Variants of an antibody Fv against a YCII-related domain protein

The target is a YCII-related domain-containing protein from Rhodobacterales, and the binder is an antibody Fv with a heavy chain (HC) and a light chain (LC).

Target sequence: MTHWTVTFQDAPDMARVRADRARRDAHIAFVRAHPELQIGGALAMRPEQDFPGAIWNVEAASRDAVERLILRDPYYVASLRRYQITKWGRLPVTDAPVA

Starting Fv, heavy then light chain: VH: QVQLVQSGAEVKKPGSSVKVSCKASGGSISNSIIGWVRQAPGQGLEWVGSVIPIFGFANYARKFQGRVTITADKSSNIAYMELTSLRFEDTAVYYCARDELWFVSPDELYYLGALDVWGQGTTVTVSS VL: QSALTQPPSASGSPGQSVTISCTGTYNDGGKLKYVSWYQQHAGKVPKLMIFEVSKRPSGVPDRFSGSKSGNTASLTVSGLQAEDEADYYCSSETGNFVALVFGGGTKLTVL

Predicted complex (target, then binder):
């Protein structure tokens, strides 16, 4: 599993999508169904006026798996929501010191 | 060489708040995860939370959620930790420390996975 | 949730080797993956000695070595010197992104 960060850039009309009760309820159910997906920490709750979008942290095997989550989210509207997917990497680990 | 310099010691009453600053020099905090670690007198190290300034994302230890806010101001190169509803057991030295990030492409980054640069610590004393 | 357990103390004579253990306990079936080790002299800030289980930062002597077997990581200090007397902490990521946990610390005494 690999760690991914998704940054979203939303158009102003996305606020109406997020405020729609049916979509919000579906989005909440979607998030609960995906424990690999972490939406926002306390910083993600900073004023949306300063950061009109969202941030996800995702544990997934591939970029395609992350993108499937984005496209299946009930909040996703292609004309209103853009995204960037960033992969996190680390150096290989050995169980013993190299002599 | 990146250095982290913290704000000075604080004496606070129970129920109040404290905000500690951590200024970086010799490098940008945009290339860092900034962690906050505390150490009560005679005790070990305890992770409080971290912020990733380039993403504006923070995560906190469960015991501090609801009482701590960790932020970063990339333009001033300063990270902050604010702890509210202070208790006597919050008396500790609070360290900021850095985990280095670097981009290998626009959509991929590596990180060290460890805190390699530490601030000098800020003593917060909670007393009546 | 995860916890790291270290012995509270360890000791050795100059020139000998001492190994400090760090055992991960996970109530969700998790495993210890990446471990870092920090040295803290009395009244000083912590210093990174080992990261990614076994890697040394520049400037850390090769007499400090790290390893891992299963859920137990080890820091070995060989050729023990008086200045190695300090507290040693292991640290690992928990299951949450950028979340850390520290072991309780081991006071290393050089006899």
């Amino acid at each position: 599993m690999t760690h991914w960060t998704v940054t979203f850039q939303d158009a102003p009309d996305m606020a109406r999508v997020r405020a729609d009760r049916a979509r919000r309820d579906a989005h909440i159910a979607f998030v609960r169904a995906h424990p690999e997906l972490q939406i926002g920490g306390a910083l993600a709750m900073r004023p949306e006026q300063d950061f009109p979008g969202a941030i996800w942290n995702v544990e997934a095997a591939s970029r395609d798996a992350v993108e499937r989550l984005i496209l299946r989210d009930p909040y996703y509207v292609a004309s209103l929501r853009r995204y960037q997917i960033t992969k996190w990497g680390r150096l290989p680990v050995t169980d013993a010191p190299v002599a | 060489q990146v250095q982290l310099v913290q704000s000075g010691a604080e004496v606070k009453k129970p129920g109040s708040s404290v905000k500690v600053s951590c200024k970086a020099s010799g490098g940008s905090i945009s290339n860092s995860i900034i962690g906050w670690v505390r150490q009560a007198p005679g005790q070990g190290l305890e992770w409080v939370g971290s912020v990733i300034p380039i993403f504006g994302f923070a995560n906190y230890a469960r015991k501090f959620q609801g009482r701590v806010t960790i932020t970063a101001d990339k333009s001033s190169n300063i990270a902050y930790m604010e702890l509210t509803s202070l208790r006597f057991e919050d008396t500790a030295v609070y360290y900021c420390a850095r985990d280095e990030l670097w981009f290998v492409s626009p959509d991929e980054l590596y990180y060290l996975g460890a805190l390699d640069v530490w601030g000098q610590g800020t003593t917060v004393t909670v007393s009546s | 949730q995860s916890a790291l357990t270290q012995p509270p103390s360890a000791s050795g004579s100059p020139g000998q080797s001492v190994t400090i253990s760090c055992t991960g306990t996970y109530n969700d079936g998790g495993k210890l993956k990446y471990v870092s080790w920090y040295q803290q002299h009395a009244g000083k800030v912590p210093k990174l000695m080992i990261f990614e289980v076994s890697k040394r930062p520049s400037g850390v002597p090769d007499r400090f070595s790290g390893s891992k077997s299963g859920n137990t990581a080890s820091l070995t200090v060989s050729g023990l010197q008086a200045e190695d007397e300090a507290d040693y902490y292991c640290s690992s990521e928990t299951g949450n992104f950028v979340a850390l946990v520290f072991g309780g610390g081991t006071k290393l005494t050089v006899l």

No measured affinity stands behind the binding outcomes below; like the structures, they are computed predictions. Numbering runs sequentially along each chain. Binder residues carry HC or LC, and residues without a prefix belong to the target. Each variant is compared with the parent, meaning the best design so far.

The site centers on the target strand Q84 to G89, with W88 as its large aromatic surface. Beside it lie strand residues H3, Q38, G40, I55 and N57, and the loop from R90 to V98 forms one border. In the starting model, CDR-H3 runs along the strand, with backbone hydrogen bonds from HC D107, L109 and Y111. HC I33, I52, F55 and L101 lie against W88. On the light chain, LC E52 and E93 form salt bridges with R90, and LC F97 touches H3, N57 and W88.

Trial 1. The edits are L to M at HC position 109 and E to D at LC position 93. What this variant is predicted to do to binding, relative to the parent, is reduce it, by a wide margin. In the parent, HC L109 (CDR-H3) lies against T86 and W88 and pairs through its backbone with K87 and G89, while LC E93 (CDR-L3) holds R90 by a salt bridge. The variant's model settles on no reliable placement, so its new contacts cannot be read. One inference is that D, with a shorter side chain, reaches R90 less well. The parent stays.

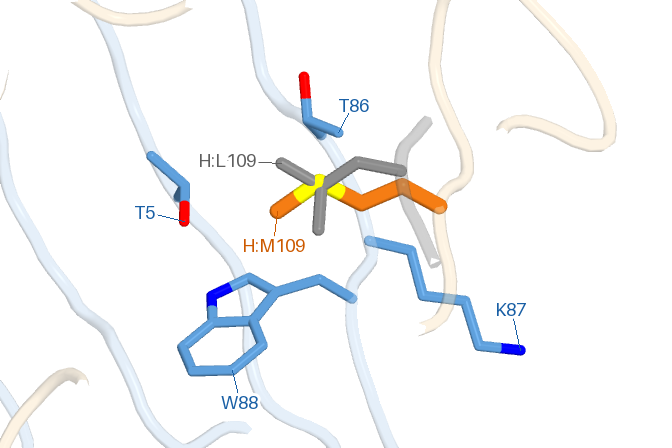
Close-up of HC L109M, old side chain gray and new one orange, with target residues T5, T86, K87 and W88 in blue. The close-ups each come from a single predicted structure, whose polar contacts are dashed; only those that persist from model to model count as bonds in the text.

Trial 2. The edits are L to V at HC position 112 and F to L at LC position 97. If the pair is engineered into this binder, the target is predicted to find it a much looser partner. HC L112, late in CDR-H3, only grazes R90. LC F97 (CDR-L3) rests on H3, N57 and W88. The variant has no dependable modelled pose. L gives up the aromatic ring but remains greasy, so the old contacts alone do not explain so large a loss. The parent stays.

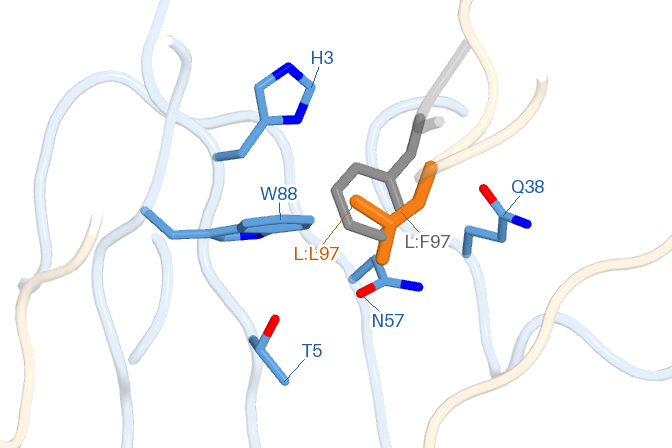
Close-up of LC F97L with target residues H3, T5, Q38, N57 and W88.

Trial 3. Three light-chain edits come together: Y to F at position 34, V to G at position 53 and F to A at position 97. Upon these edits, the complex with the target is predicted to form about as readily. LC F34 (CDR-L1) still lies on R90 but leaves V93, and LC A97 keeps H3 and W88 but loses N57. LC position 53 has no steady contact before or after. The pose shifts, and HC L101 leaves W88. The surviving contacts with R90, H3 and W88 may be why the result stays level. The edits are not carried forward.

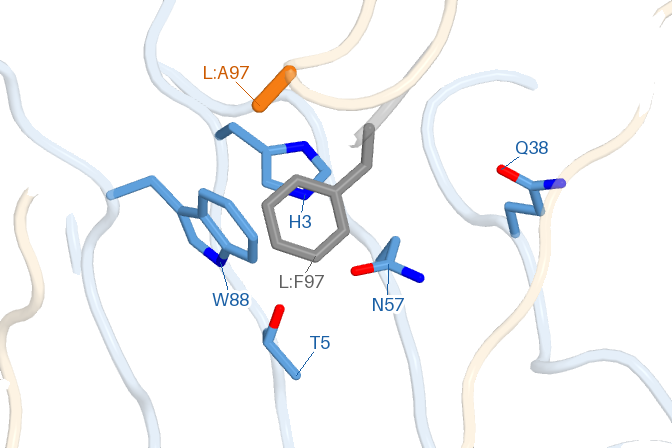
Close-up of LC F97A with target residues H3, T5, Q38, N57 and W88.

Trial 4. The edits are all in the heavy chain: F to S at position 55, D to S at position 107 and L to Q at position 112. What this variant is predicted to do to binding, relative to the parent, is improve it. HC F55 (CDR-H2) lies against T5, T7, T86 and W88; S55 gives that up and hydrogen-bonds to N57 through both backbone and side chain. HC S107 keeps the backbone pairing with K87, and the backbone of HC Q112 now bonds to R90. The pose shifts: HC I54 reaches W88 and HC F57 reaches H3 and Q38, while HC Y111 loses a hydrogen bond to R90 and LC F97 loses N57. A small polar side chain plausibly suits polar N57, though the three edits cannot be separated. All three are carried forward in the new parent.

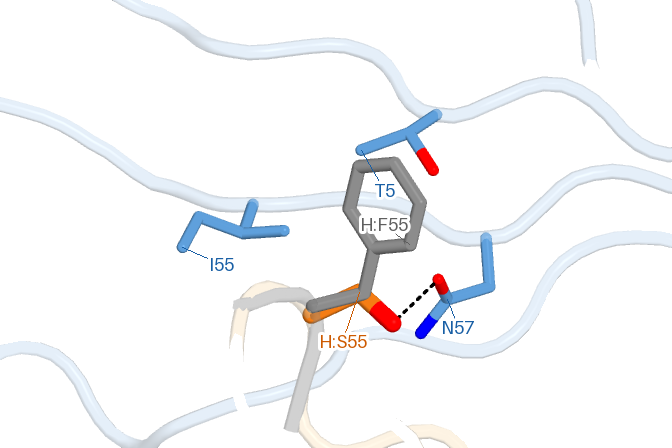
Close-up of HC F55S, with the old binder laid onto the new pose and target residues T5, I55 and N57.

Trial 5. The edits are L to I at HC position 109, Y to Q at HC position 110 and Y to N at LC position 34. If they are engineered into this binder, the target is predicted to find it a more or less unchanged partner. HC I109 repeats every contact of L109, with T86, W88 and the backbones of K87 and G89. HC Q110 still touches G89, R90 and L91, as Y110 does. LC N34 gains a hydrogen bond to R90 but loses V93 and the side-chain bond to the backbone of L91; HC Y111 also leaves W88. I and L are similar in size and greasiness, which probably helps position 109 hold. The parent stays.

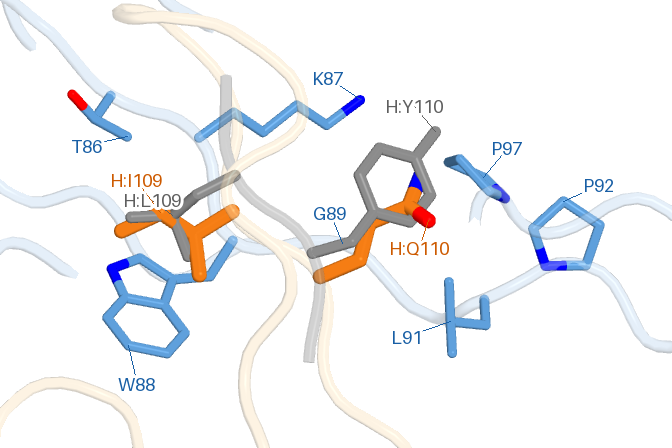
Close-up of HC L109I and Y110Q with target residues T86, K87, W88, G89, L91, P92 and P97.

Trial 6. The edits are L to G at HC position 109 and G to S at HC position 113. Upon these edits, the complex with the target is predicted to form far less readily. HC L109 covers T86 and W88 while its backbone pairs with K87 and G89; HC G113 makes only slight contact with R90. No trustworthy pose emerges for the variant. G has no side chain to offer W88, and that lost greasy contact is a likely contributor, although the S113 edit is not tested apart from it. The parent stays.

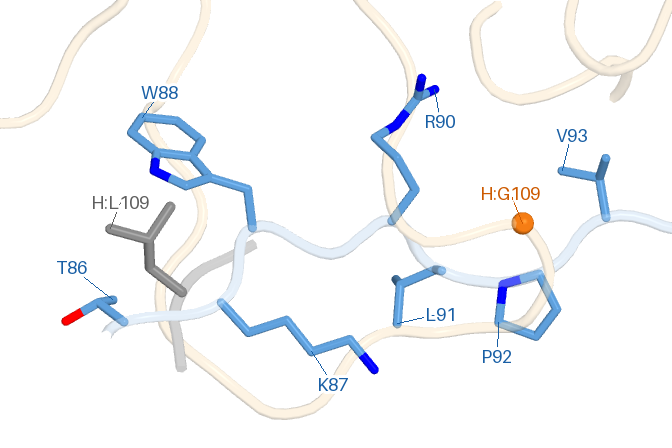
Close-up of HC L109G, laid onto the earlier design's pose, with target residues T86, K87, W88, R90, L91, P92 and V93.

Trial 7. The edits are S to L at HC position 107 and F to L at LC position 97. What this variant is predicted to do to binding, relative to the parent, is reduce it severely. HC S107 pairs with K87 through its backbone, and LC F97 lies on H3 and W88. The modelled variant finds no position that can be relied on. Neither set of old contacts shows why L should cost so much, and the edits cannot be told apart here. The parent stays.

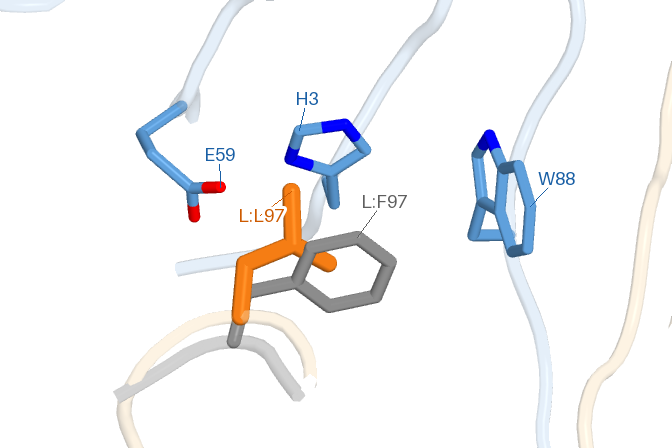
Close-up of LC F97L, laid onto the earlier design's pose, with target residues H3, E59 and W88.

Trial 8. The edits are F to L at HC position 103 and E to L at HC position 108, both in CDR-H3. If they are engineered into this binder, the target is predicted to find it a far looser partner. HC F103 has only marginal contact with T86, whereas HC E108 lies along K87. The variant's pose is too uncertain to give new contacts. Replacing E108 with L removes a negative charge beside positive K87, a plausible part of the loss. The parent stays.

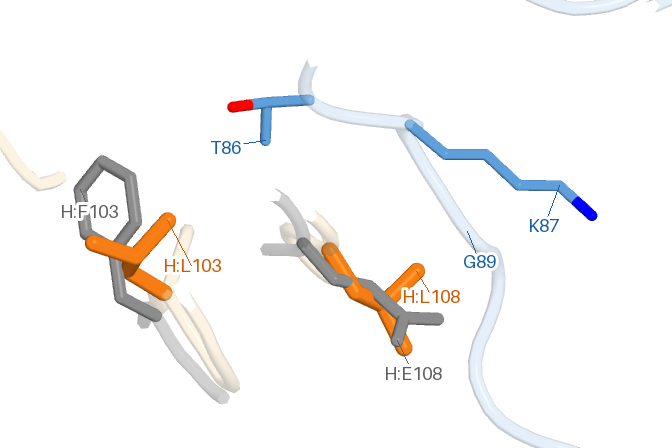
Close-up of HC E108L and F103L with target residues T86, K87 and G89.

Trial 9. Three neighboring CDR-H3 edits come together: S to T at HC position 107, E to Q at 108 and L to Y at 109. Upon these edits, the complex with the target is predicted to form far less readily. The parent's S107 and L109 pair with the strand through their backbones, L109 also covers T86 and W88, and E108 lies against K87. None of this can be followed into the variant, whose placement is unresolved. Q is close to E in size but uncharged, so a weaker attraction to K87 may contribute. The parent stays.

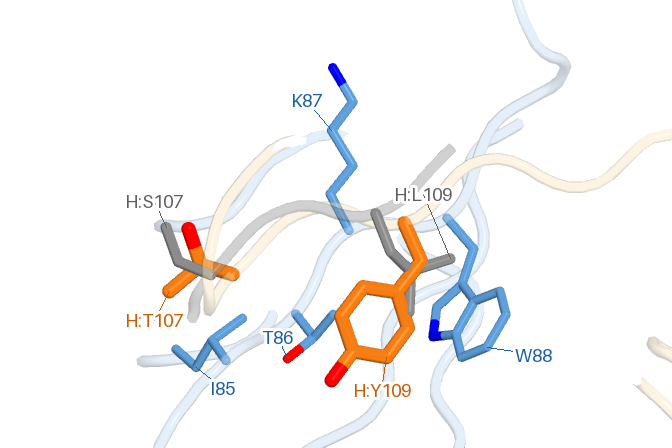
Close-up of HC L109Y and S107T with target residues I85, T86, K87 and W88.

Trial 10. The edits are I to D at HC position 52 and F to L at LC position 97. What this variant is predicted to do to binding, relative to the parent, is reduce it greatly. HC D52 (CDR-H2) still touches W88, as I52 does, and LC L97 touches H3 and W88 and adds N57. The pose shifts: HC S55 loses its side-chain bond to N57 but meets I55, HC W102 reaches L91, HC I54 leaves W88 and HC F57 leaves H3. A charged D is probably a poor replacement for greasy I against W88, though LC F97L may share the blame. The parent stays.

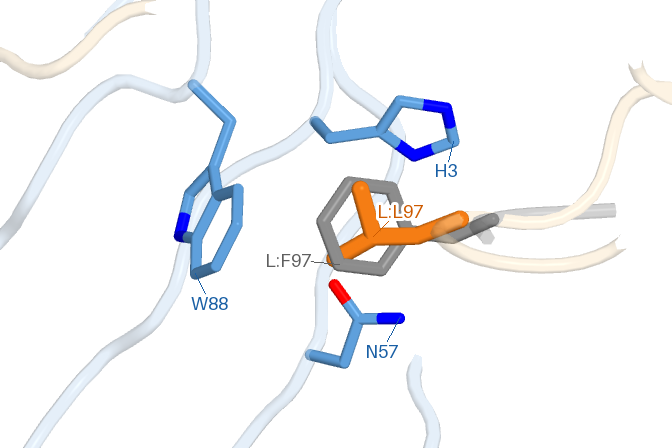
Close-up of LC F97L, with the old binder laid onto the new pose and target residues H3, N57 and W88.

Trial 11. The edits are S to E at HC position 107 and E to Y at LC position 93. If they are engineered into this binder, the target is predicted to find it a far looser partner. HC S107 pairs with K87 through its backbone, and LC E93 makes a salt bridge with R90. The variant yields no pose worth reading for contacts. Uncharged Y cannot replace that salt bridge, which is a reasonable partial explanation; the effect of E107 is not isolated. The parent stays.

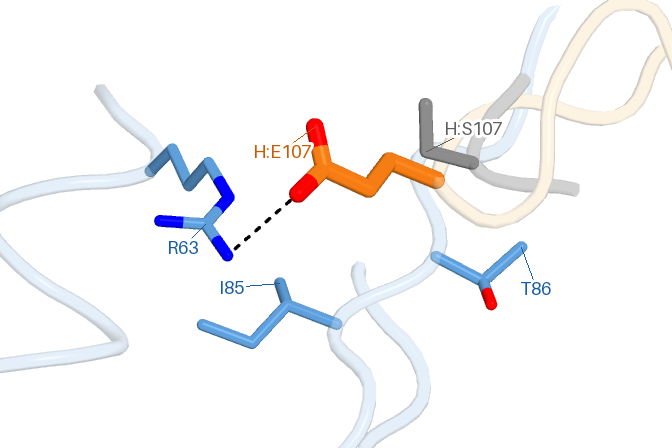
Close-up of HC S107E with target residues R63, I85 and T86.

Trial 12. The edits are S to P at HC position 55, L to Y at HC position 109 and Y to G at LC position 34. Upon these edits, the complex with the target is predicted to form less readily. HC P55 loses both hydrogen bonds to N57 and touches T7 and I55 instead. HC Y109 keeps all the listed contacts of L109, while LC G34 barely meets R90, losing V93 and the bond to the L91 backbone. In a shifted pose, HC F57 trades H3 and Q38 for G40 and I55, HC I54 leaves W88, and HC E108 gains a salt bridge with K87. P has no hydroxyl to restore the side-chain bond to N57, a likely part of the cost. The parent stays.

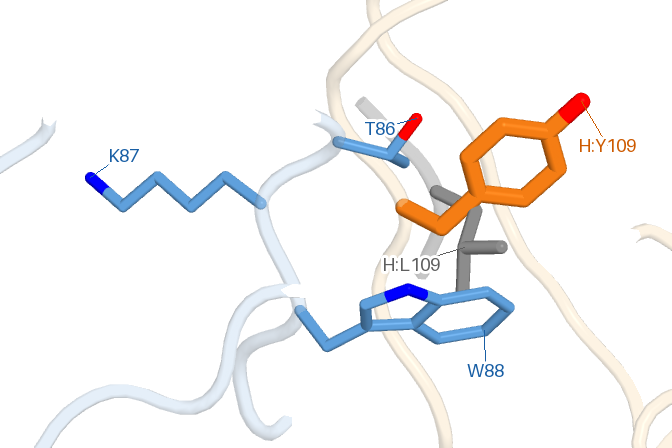
Close-up of HC L109Y with target residues T86, K87 and W88.

Trial 13. The edits are G to L at HC position 56 and L to F at LC position 32. What this variant is predicted to do to binding, relative to the parent, is improve it. HC G56 (CDR-H2) scarcely meets N57, whereas L56 lies against G40. LC position 32 (CDR-L1) has no steady contact in either design. HC I54 leaves W88 and HC Y111 leaves the surface of G89. The greasy surface added by L56 may account for some of the gain, but an indirect effect of LC F32 cannot be excluded. Both edits are carried forward in the new parent.

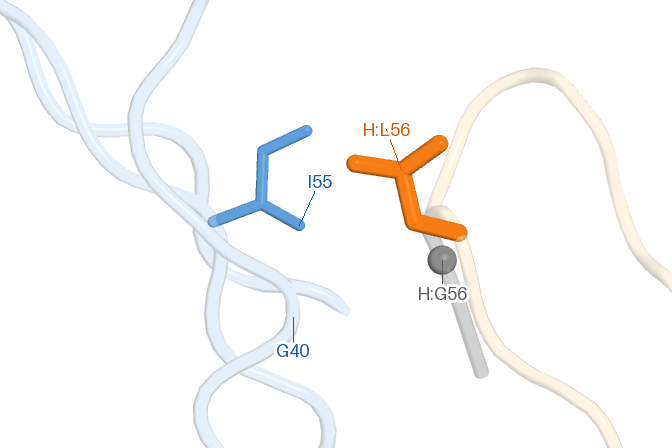
Close-up of HC G56L with target residues G40 and I55.

Trial 14. The edits are L to V at HC position 101 and Y to W at LC position 34. If they are engineered into this binder, the target is predicted to find it a much looser partner. HC L101 (CDR-H3) lies on W88. LC Y34 touches R90 and V93, and its side chain bonds to the backbone of L91. The variant has no settled pose to compare. V is smaller than L and may cover W88 less fully, but W34 changes a second contact area at the same time. The parent stays.

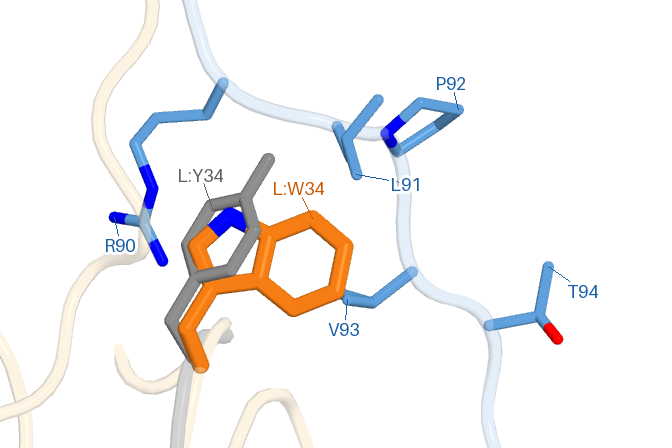
Close-up of LC Y34W, laid onto the earlier design's pose, with target residues R90, L91, P92, V93 and T94.

Trial 15. The edits are F to H at HC position 57, E to Q at HC position 108 and E to T at LC position 52. Upon these edits, the complex with the target is predicted to form less readily. HC H57 keeps H3 and N57 but loses Q38. HC Q108 stays on K87 and adds a side-chain bond to its backbone, and LC T52 keeps the contact with V93. HC I54 gains W88, HC S55 gains T5 and HC P106 gains a backbone bond to T86. Against these, HC Y111 loses W88 and a backbone bond to R90, and LC Y34 loses its bond to L91. The neutral Q108 gives up the charge that suits K87, perhaps part of the cost. The parent stays.

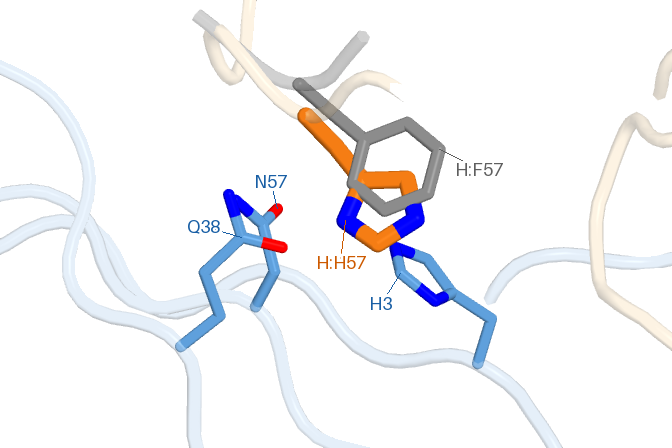
Close-up of HC F57H with target residues H3, Q38 and N57.

Trial 16. The edits are Y to L at HC position 111 and E to D at LC position 52. What this variant is predicted to do to binding, relative to the parent, is reduce it, and heavily. HC Y111 (CDR-H3) touches W88 and R90 and makes backbone bonds to G89 and R90; L111 retains only the contact with R90. LC D52 still meets V93, as E52 does. The pose shifts, HC Q112 loses its backbone bond to R90, and LC Y34 loses L91 and V93, while HC I54 gains W88 and LC K55 gains V93. Losing the aromatic ring beside W88 is a likely contributor. The parent stays.

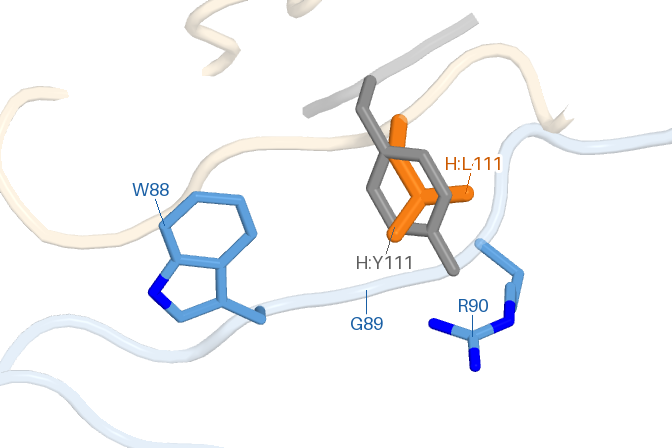
Close-up of HC Y111L with target residues W88, G89 and R90.

Trial 17. The edits are I to L at HC position 33, L to Y at HC position 56 and Y to E at LC position 34. If they are engineered into this binder, the target is predicted to find it a looser partner. HC L33 (CDR-H1) loses the slight touch of I33 on W88, and HC Y56 moves from G40 to I55. LC E34 stays near R90 but loses V93 and the bond to L91. In the shifted pose, HC S55 loses its side-chain bond to N57, HC E108 leaves K87, and HC Y111 trades W88 for G89; LC K55 gains V93. A negative charge near R90 seems not to compensate for the contacts lost with Y34. The parent stays.

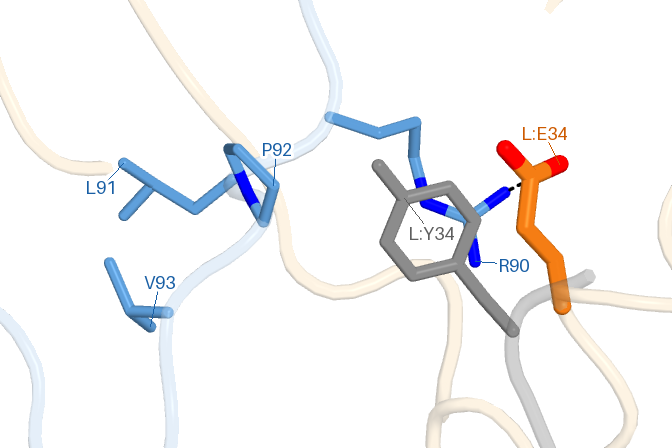
Close-up of LC Y34E with target residues R90, L91, P92 and V93.

Trial 18. The edits are L to F at HC position 101 and S to N at HC position 105, both in CDR-H3. Upon these edits, the complex with the target is predicted to form more readily. HC F101 lies on W88, as L101 does, and HC position 105 has no steady contact before or after. HC I33 now rests on W88, HC F103 on T86, and the backbone of HC P106 bonds to Q84. HC F57 leaves Q38 and HC E108 leaves K87. An aromatic F is well suited to the aromatic surface of W88, a plausible source of the gain, though N105 is not tested separately. Both edits are carried forward.

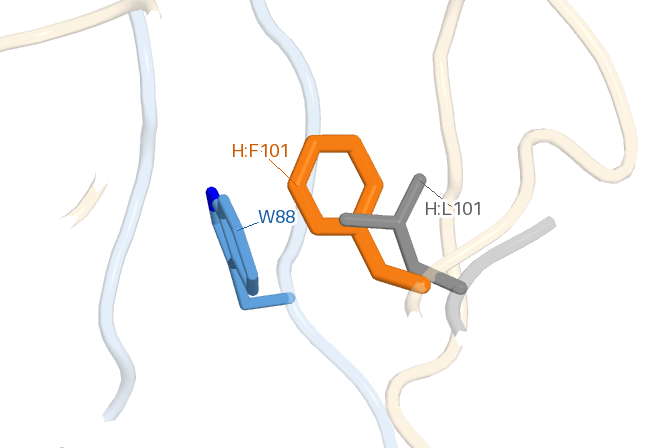
Close-up of HC L101F with target residue W88.

The overall best is the trial 18 variant, with a large predicted gain over the start. It carries HC F55S, G56L, L101F, S105N, D107S and L112Q, and LC L32F.

Final Fv, heavy then light chain: VH: QVQLVQSGAEVKKPGSSVKVSCKASGGSISNSIIGWVRQAPGQGLEWVGSVIPISLFANYARKFQGRVTITADKSSNIAYMELTSLRFEDTAVYYCARDEFWFVNPSELYYQGALDVWGQGTTVTVSS VL: QSALTQPPSASGSPGQSVTISCTGTYNDGGKFKYVSWYQQHAGKVPKLMIFEVSKRPSGVPDRFSGSKSGNTASLTVSGLQAEDEADYYCSSETGNFVALVFGGGTKLTVL

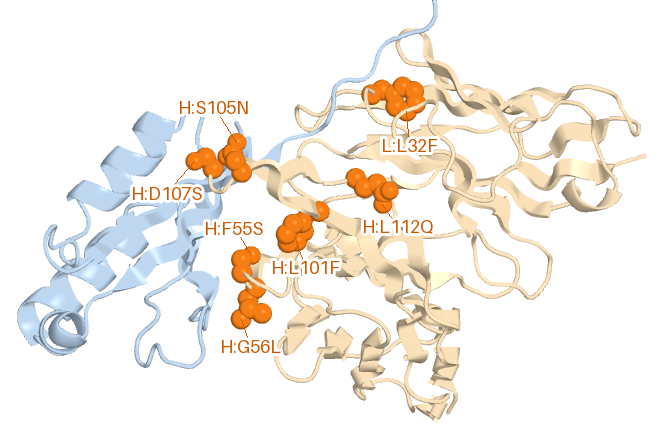
The whole final complex, target pale blue and binder pale orange, with the side chains that differ from the start as orange spheres.

What this target wants, as far as the predictions go, is a CDR-H3 that pairs with the strand from Q84 to R90 and greasy or aromatic side chains over W88. HC position 109 favors L or I; M, G and Y all appear in weaker variants, always with other edits. HC position 101 favors F over L, and V accompanies a large loss. Y is the safer choice at HC position 111, and I at HC positions 33 and 52.

Around N57, the predictions favor S at HC position 55 over F or P, and F over H at position 57. L at HC position 56 comes with a gain, yet it is not among the final model's listed contacts, so its role stays uncertain.

HC position 107 favors S: L, T and E all accompany large losses that the contacts do not explain. E at HC position 108 is worth keeping near K87, since L and Q appear only in weaker variants, although the final model lists no contact for it.

On the light chain, E at position 93 suits positive R90, and D or Y there coincides with large losses. Y at position 34 serves R90, L91 and V93; F and N are tolerated in company, while G, E and W appear in weaker variants. F is the safer choice at position 97: L accompanies three large losses, yet A is tolerated once, so size alone does not explain the pattern. Because every trial combines edits, these preferences are leads to be tested one at a time.